Side-chain preferences of a minibinder against a bacterial TNase-like protein

A phenylalanine in a loop, directly beside a tyrosine, is the most distinctive residue of this site on a bacterial TNase-like domain-containing protein. The site also includes a second loop bearing aromatic residues, a hydrophobic stretch of helix and several basic side chains.

Target sequence: MNAFLRGLLPLLLLTSCIWTREAKTYGSFTVANVVRVIDGDTFRVNISGVPPLIGESIPVRLARIDTPELSSENPEVKALALRAKAFTEAALRRAREIRLENTRRDKYFRILADVLIDGEDLSDKLIEAKLAVPYSGGKKATWPLCIAF

Starting binder, a 72-residue helical minibinder: DEEERRFYEFLEYVYSRMLRILRRMLREARRELRRTDGPNIRSMLEDLREELEEMIRITEEVLREVREELAQ

Here is the predicted structure of the unmutated complex.
């Protein structure tokens, strides 16, 4: 009786379904405030003018980029991850207006978006600072070498 | 054996709690869909509802299998 192994399959299927679905955009929203920055490409927000179920303390992921992982065992990579996080925190803190554009679901309960800070794309800022690399859902880059070039 | 049975009991506990949460969220999503007249908000809620329904179906199937193992 293999119910033990079958208990793991539903979790794998949930992640696989996310990978194969082409997301449609829900349009644009204004951020009321930032709740917390999780890492360089992910932060929680409250969205203006939407029900709490879809707008309260919702994780938002930056489209088109990847930042280093805070969980990395490589100290060089972890240091880059902390710098990316600090950069995103500072940018969001200084913002007069934060907009989410081309919003779509990335994972259950997470929104993938272009994030505009005072009209400027945050993902582009992170790439310019060499704290993120382009990413569109394929194989992730190998840190830290991917940003040296 | 007893270790295997304890593991299935743990799975039953975890998945039962997850199912309760998912069902509560689905009820809230359906309620909000009755209230919304914004197309962007409606679209987000419709996709959330569909994903919750799928997660519930999968969780219910896992629970059925776990409970069958516990009943033998």
């Amino acid at each position: 009786m293999n119910a033990f192994l079958r208990g793991l399959l539903p979790l794998l299927l949930l992640t696989s379904c996310i990978w194969t679905r082409e997301a449609k955009t829900y349009g644009s929203f204004t951020v009321a405030n930032v709740v917390r920055v999780i890492d360089g490409d992910t932060f929680r927000v409250n969205i203006s003018g939407v029900p709490p179920l879809i707008g309260e303390s919702i994780p938002v992921r930056l489209a088109r980029i990847d930042t280093p992982e805070l969980s990395s065992e490589n100290p060089e990579v972890k240091a880059l991850a902390l710098r990316a996080k600090a950069f995103t925190e500072a940018a969001l803190r200084r913002a007069r207006e934060i907009r989410l554009e081309n919003t779509r679901r990335d994972k259950y309960f997470r929104i993938l978006a272009d994030v505009l800070i005072d009209g400027e794309d945050l993902s582009d800022k992170l790439i310019e600072a060499k704290l993120a690399v382009p990413y569109s859902g394929g194989k992730k880059a190998t840190w830290p070498l991917c940003i040296a070039f | 054996d007893e270790e295997e049975r304890r593991f299935y009991e743990f799975l039953e506990y975890v998945y039962s709690r997850m199912l309760r949460i998912l069902r509560r969220m689905l009820r809230e999503a359906r309620r909000e869909l009755r209230r919304t007249d914004g197309p962007n908000i409606r679209s987000m809620l419709e996709d959330l509802r569909e994903e919750l329904e799928e997660m519930i179906r999968i969780t219910e199937e896992v629970l059925r299998e776990v409970r069958e193992e516990l009943a033998q």

All structures and binding outcomes here are computed predictions, and none has been measured experimentally. Each design is made from, and compared with, the best one so far, called the reference. Mutations always belong to the binder.

1. L45F enlarges a leucine of the second helix that rests on target I54, while E69W replaces a glutamate with no steady target contact. The modelled interaction gets weaker, and the start remains the reference. No reliable pose emerges, so crowding by the phenylalanine is only a possible explanation.

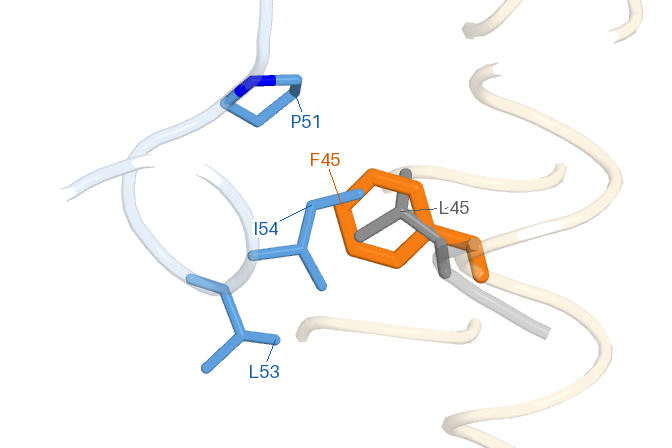
L45F beside target P51, L53 and I54, with the old side chain gray, the new one orange and target residues blue. Dashes in these pictures mark polar contacts in a single prediction; the text goes by what most predictions agree on, which may be fewer bonds.

2. Y8Q changes a tyrosine that grazes target A3, and V62F a valine lying against target P10. The score is essentially unmoved, and neither mutation is kept. Neither new residue holds a steady contact, which suggests that these peripheral interactions contribute little.

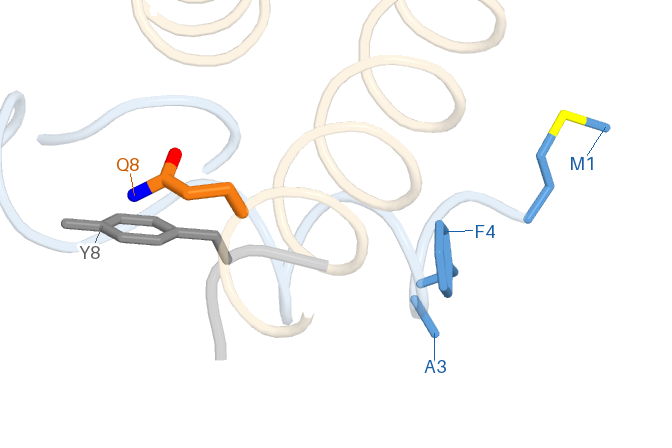
Y8Q near target M1, A3 and F4.

3. L48W replaces a leucine touching target L53 and F109, and E51D shortens a glutamate that pairs with target R105 and touches Y108. The design is superior by the score and becomes the reference. Binder W48 retains the leucine's partners, adds target Y26 and I54, and hydrogen bonds to the L53 backbone. Binder D51 keeps the salt bridge and lies against target Y108 and F109. The broad indole probably fills the hydrophobic site better, although the mutations are not separated here.

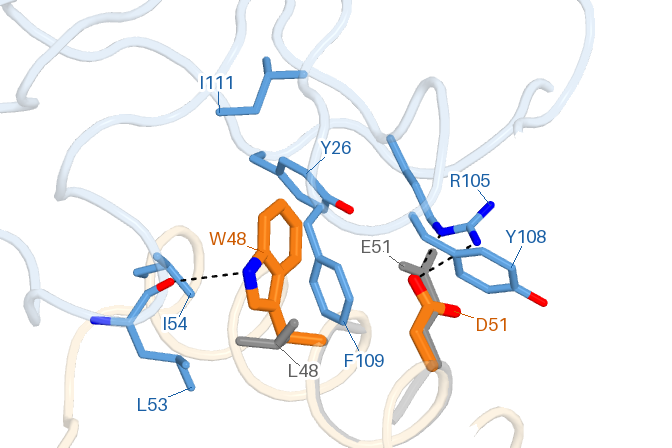
L48W and E51D among target Y26, L53, I54, R105, Y108 and F109, with the old binder overlaid on the new pose.

4. Y15F alters a residue with no steady partner, and D47L replaces an aspartate that forms a salt bridge with target K24 and a hydrogen bond with Y26. The pair is expected to hurt greatly and is dropped. The binder cannot be placed with confidence, plausibly because leucine can make neither polar interaction.

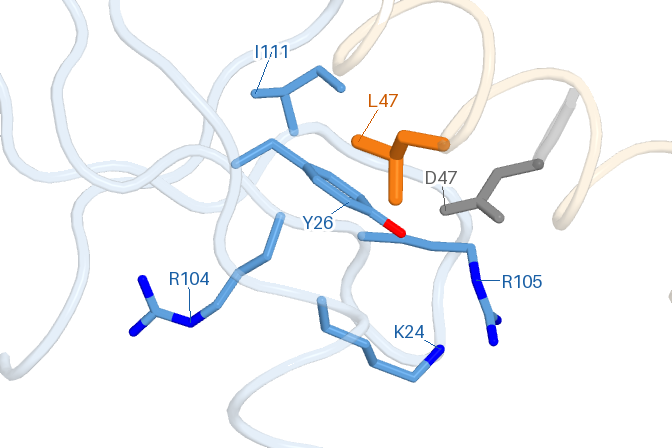
D47L near target K24, Y26 and R105.

5. M44E replaces a methionine set against target Y26, F29 and I54, while W48L removes the tryptophan spanning target Y26, L53, I54 and F109. The modelled interaction gets far weaker, so the reference stands. There is no dependable pose to inspect, but placing a charge among hydrophobic residues and losing the indole could both be costly.

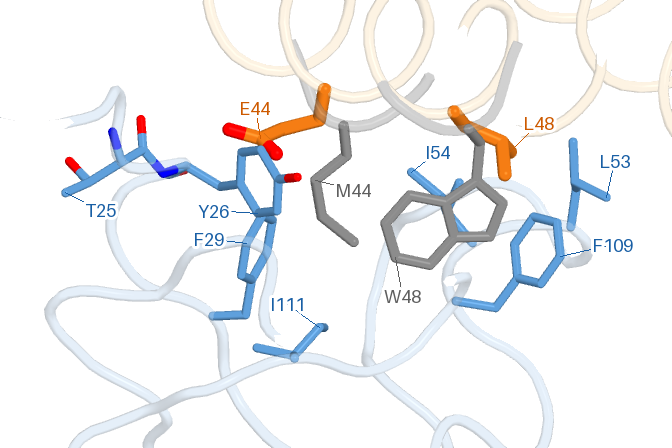
M44E and W48L among target Y26, F29, L53, I54 and F109.

6. Y15V changes a tyrosine lacking steady contacts, and D51N neutralizes the aspartate paired with target R105. The design scores about level with the reference and is not adopted. In a shifted pose, binder N51 hydrogen bonds to target R105 and still touches Y108 and F109. A neutral polar group can apparently stand in for the charge.

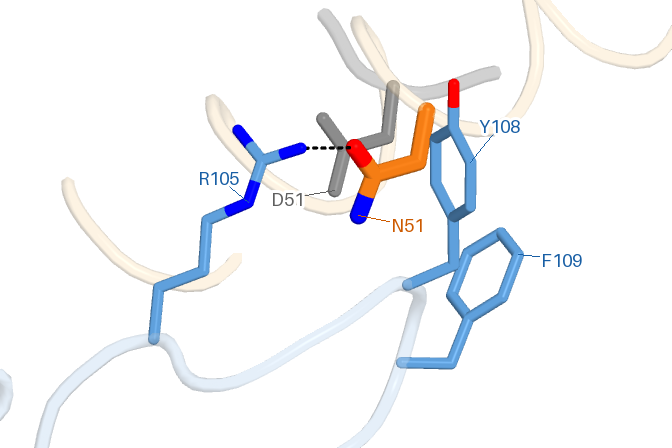
D51N beside target R105, Y108 and F109.

7. E32R reverses the charge of a residue touching target P51, and D47T replaces the aspartate engaging target K24 and Y26. By the score the result is far inferior, and it is discarded. Its pose is uncertain. As in design 4, the carboxylate at binder position 47 is gone, making its loss the likelier cause.

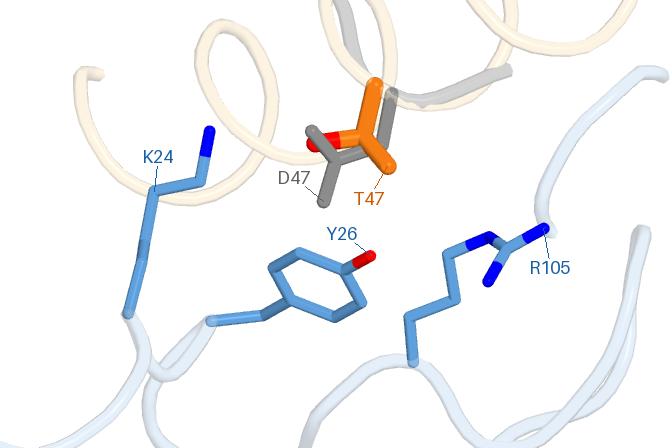
D47T near target K24, Y26 and R105.

8. T36W enlarges a loop threonine with no steady contact, and M55L replaces a methionine resting on target Y108 and F109. Together they are expected to help, and both enter the reference. Binder W36 reaches target P51, while L55 preserves the methionine's contacts. Aromatic rings pack well on proline and leucine is less flexible than methionine, so either could account for the gain.

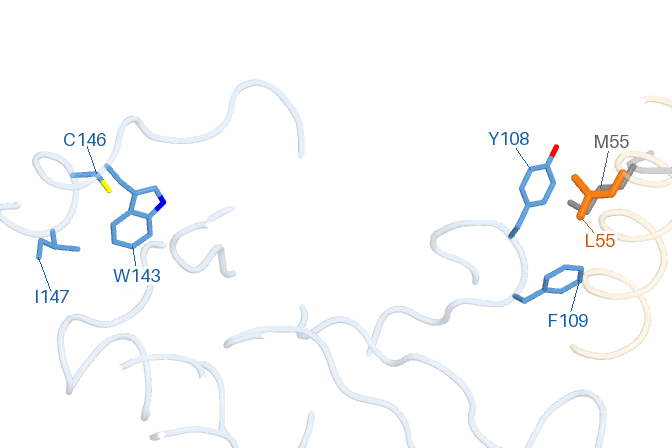
M55L near target Y108, F109, W143 and C146.

9. E28D shortens a glutamate touching target L53, and L55F enlarges the leucine on target Y108 and F109. The modelled interaction weakens, and neither is retained. Binder D28 loses its contact, F55 trades target F109 for C146, and binder W48 no longer reaches target I111. Poorer packing from either mutation may be responsible.

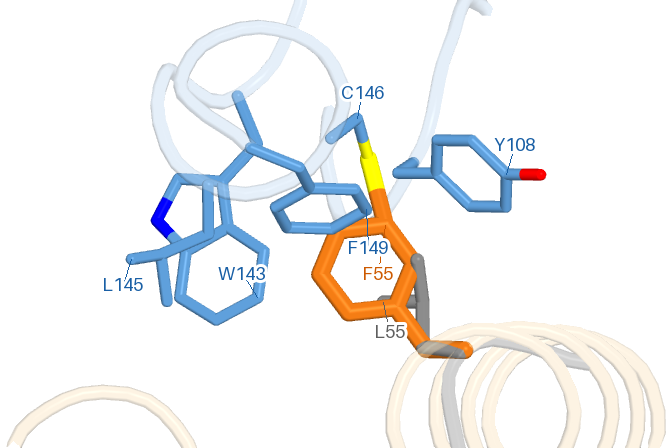
L55F near target Y108, W143 and C146, with the old binder overlaid on the new pose.

10. M44V shortens the methionine against target Y26, F29 and I54, and D51L replaces the partner of target R105. This design is far inferior by the score and is set aside. The pose shifts: binder V44 keeps its neighbours, but L51 touches only target F109, and binder W48 loses target Y26 and its backbone hydrogen bond. Leaving R105 without this polar partner is a plausible cause.

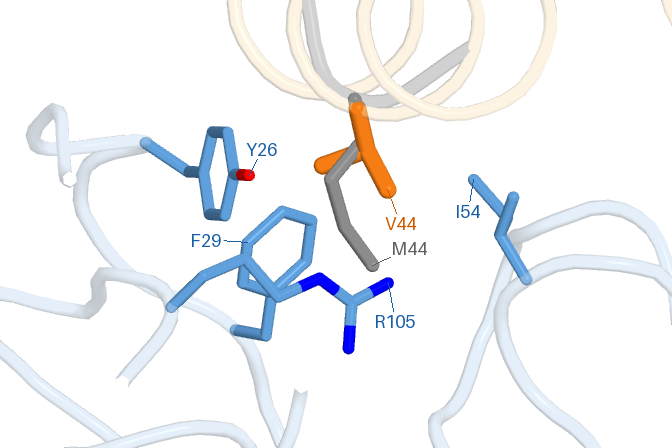
M44V among target Y26, F29, I54 and R105, with the old binder overlaid on the new pose.

11. M44I and D51M again replace the methionine on target Y26, F29 and I54 and the aspartate paired with target R105. They are expected to hurt severely, and the reference is unchanged. No trustworthy pose results. Methionine, like leucine, is a poor partner for arginine, although the isoleucine may also contribute.

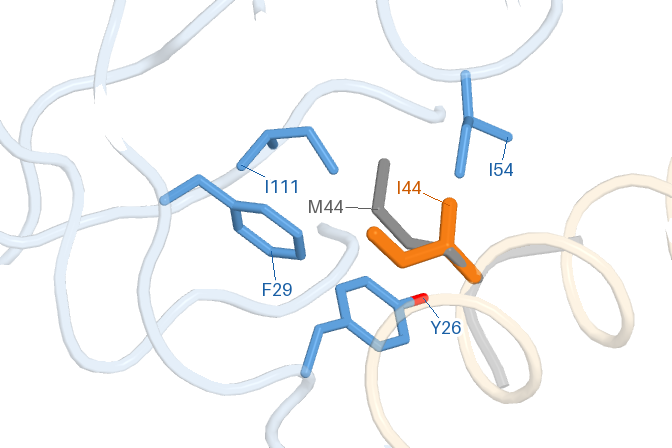
M44I among target Y26, F29, I54 and I111.

12. E32N changes the glutamate on target P51, and M44V again shortens the methionine on target Y26, F29 and I54. The modelled interaction holds roughly steady, and the reference stays. Both new residues keep those contacts, though binder W48 again loses target Y26 and its backbone hydrogen bond. Since valine and these losses are tolerated here, D51L probably explains design 10.

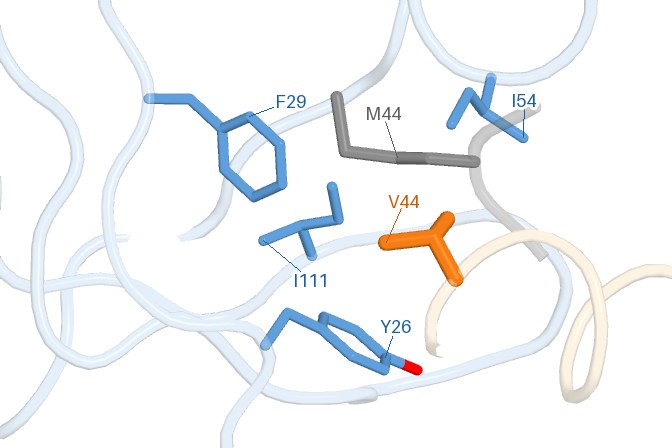
M44V among target Y26, F29, I54 and I111.

13. E28A trims the glutamate touching target L53, and D47K reverses the charge beside target K24, Y26 and R105. The score falls sharply, and both are dropped. Although the pose is unresolved, a lysine would likely be repelled by the target's nearby basic residues.

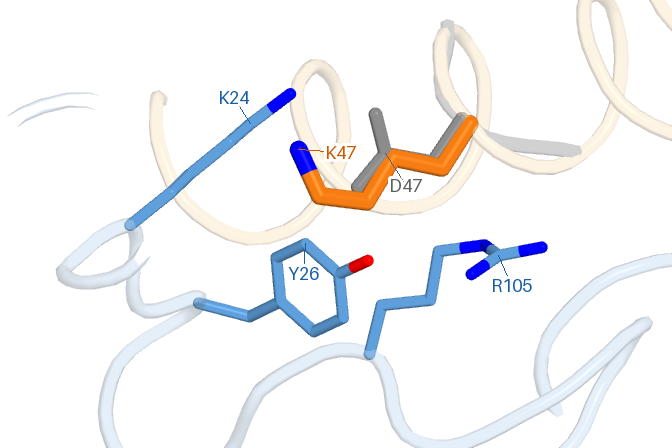
D47K near target K24, Y26 and R105.

14. E32W replaces the glutamate on target P51, and W48I the tryptophan contacting target Y26, L53, I54, I58, F109 and I111. The modelled interaction becomes much weaker, leaving the reference in place. In a shifted pose, binder W32 covers target P51 and P52, but binder I48 reaches only target L53. Extra packing at the edge seems unable to compensate for an underfilled centre.

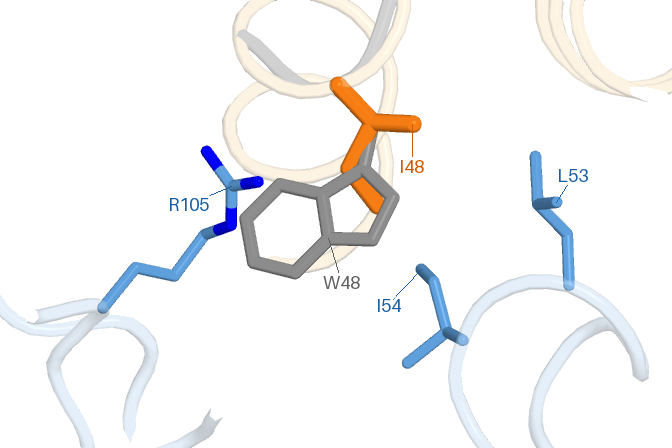
W48I near target L53, I54 and R105, with the old binder overlaid on the new pose.

15. L52A shrinks a leucine lying on target F109, and V66T changes a valine without a steady contact. The design is superior by the score and takes over as the reference. Binder A52 still touches F109, now joined by binder L22 and M25. Binder W48 gains target R110, while E28 eases away from target L53. The smaller side chain may let F109 settle between the binder's helices, though V66T cannot be excluded.

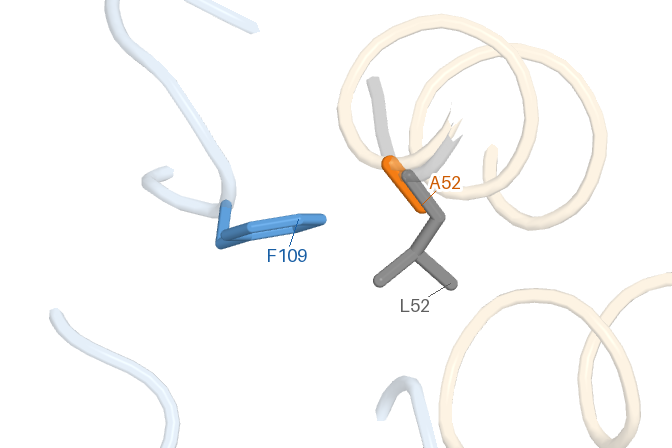
L52A beside target F109.

16. E28D shortens a glutamate now only brushing target L53, and D47Y replaces the aspartate among target K24, Y26 and R105. The combination is expected to hurt and is not kept. Binder D28 touches L53 and Y47 lies against Y26 and R105, but the hydrogen bond to Y26 disappears, as do the salt bridges from binder positions 46 and 47 to K24. Ring packing and a new bridge from binder E50 to target R105 may make this loss milder than those seen with other replacements of D47.

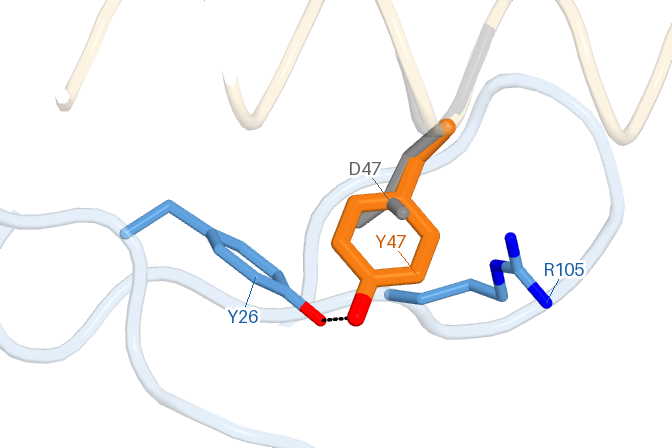
D47Y beside target Y26 and R105, with the old binder overlaid on the new pose.

17. E28W enlarges the glutamate near target L53, and D47S shortens the aspartate bonded to target K24 and Y26. The result is far inferior by the score and is discarded. No pose is assigned with confidence. A hydroxyl apparently cannot replace the carboxylate, consistent with design 7, though the tryptophan may also interfere.

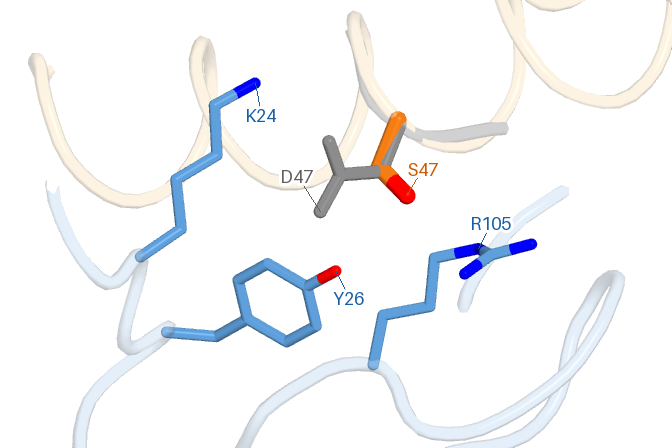
D47S near target K24, Y26 and R105.

18. W48L and L55M restore starting residues, replacing the tryptophan on target Y26, L53, I54, F109 and R110 and the leucine on target Y108 and F109. The modelled interaction gets far weaker, and the reference stands. Binder L48 reaches only target L53 and F109, whereas M55 keeps the same partners, pointing to the lost indole as the main cause.

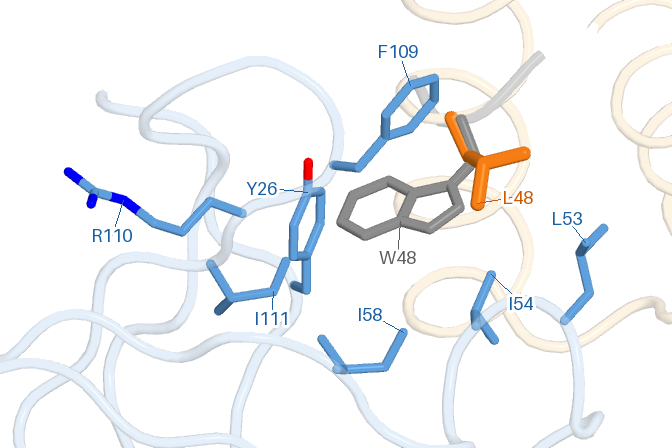
W48L among target Y26, L53, I54, F109 and R110.

Design 15 is the best overall, carrying T36W, L48W, E51D, L52A, M55L and V66T. It is far superior to the start by the score, and its interface is predicted with confidence.

Final sequence: DEEERRFYEFLEYVYSRMLRILRRMLREARRELRRWDGPNIRSMLEDWREDAEELIRITEEVLRETREELAQ

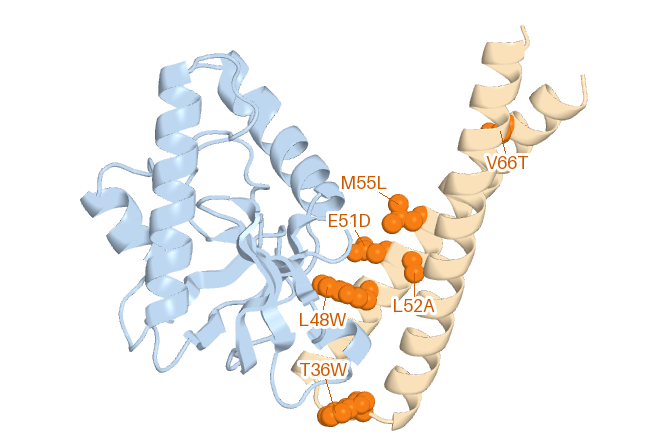
The final complex, with the target pale blue, the binder pale orange and side chains that differ from the start shown as orange spheres.

The predictions favor a binder whose second helix presents a hydrophobic centre flanked by polar groups. Tryptophan at position 48 spans target Y26, L53, I54 and F109, and aspartate at 47 engages target K24 and Y26. Position 51 calls for a polar partner for target R105, with aspartate and asparagine apparently comparable. At 44, methionine or valine suits the hydrophobic patch around target Y26 and I54.

With less certainty, because the mutations come in pairs, the predictions favor alanine at 52 and leucine at 55 around target F109, and tryptophan at 36 against target P51. They disfavor smaller aliphatic residues at 48, every tested replacement of D47 and nonpolar residues at 51, and possibly also a charge at 44 or phenylalanine at 45 or 55.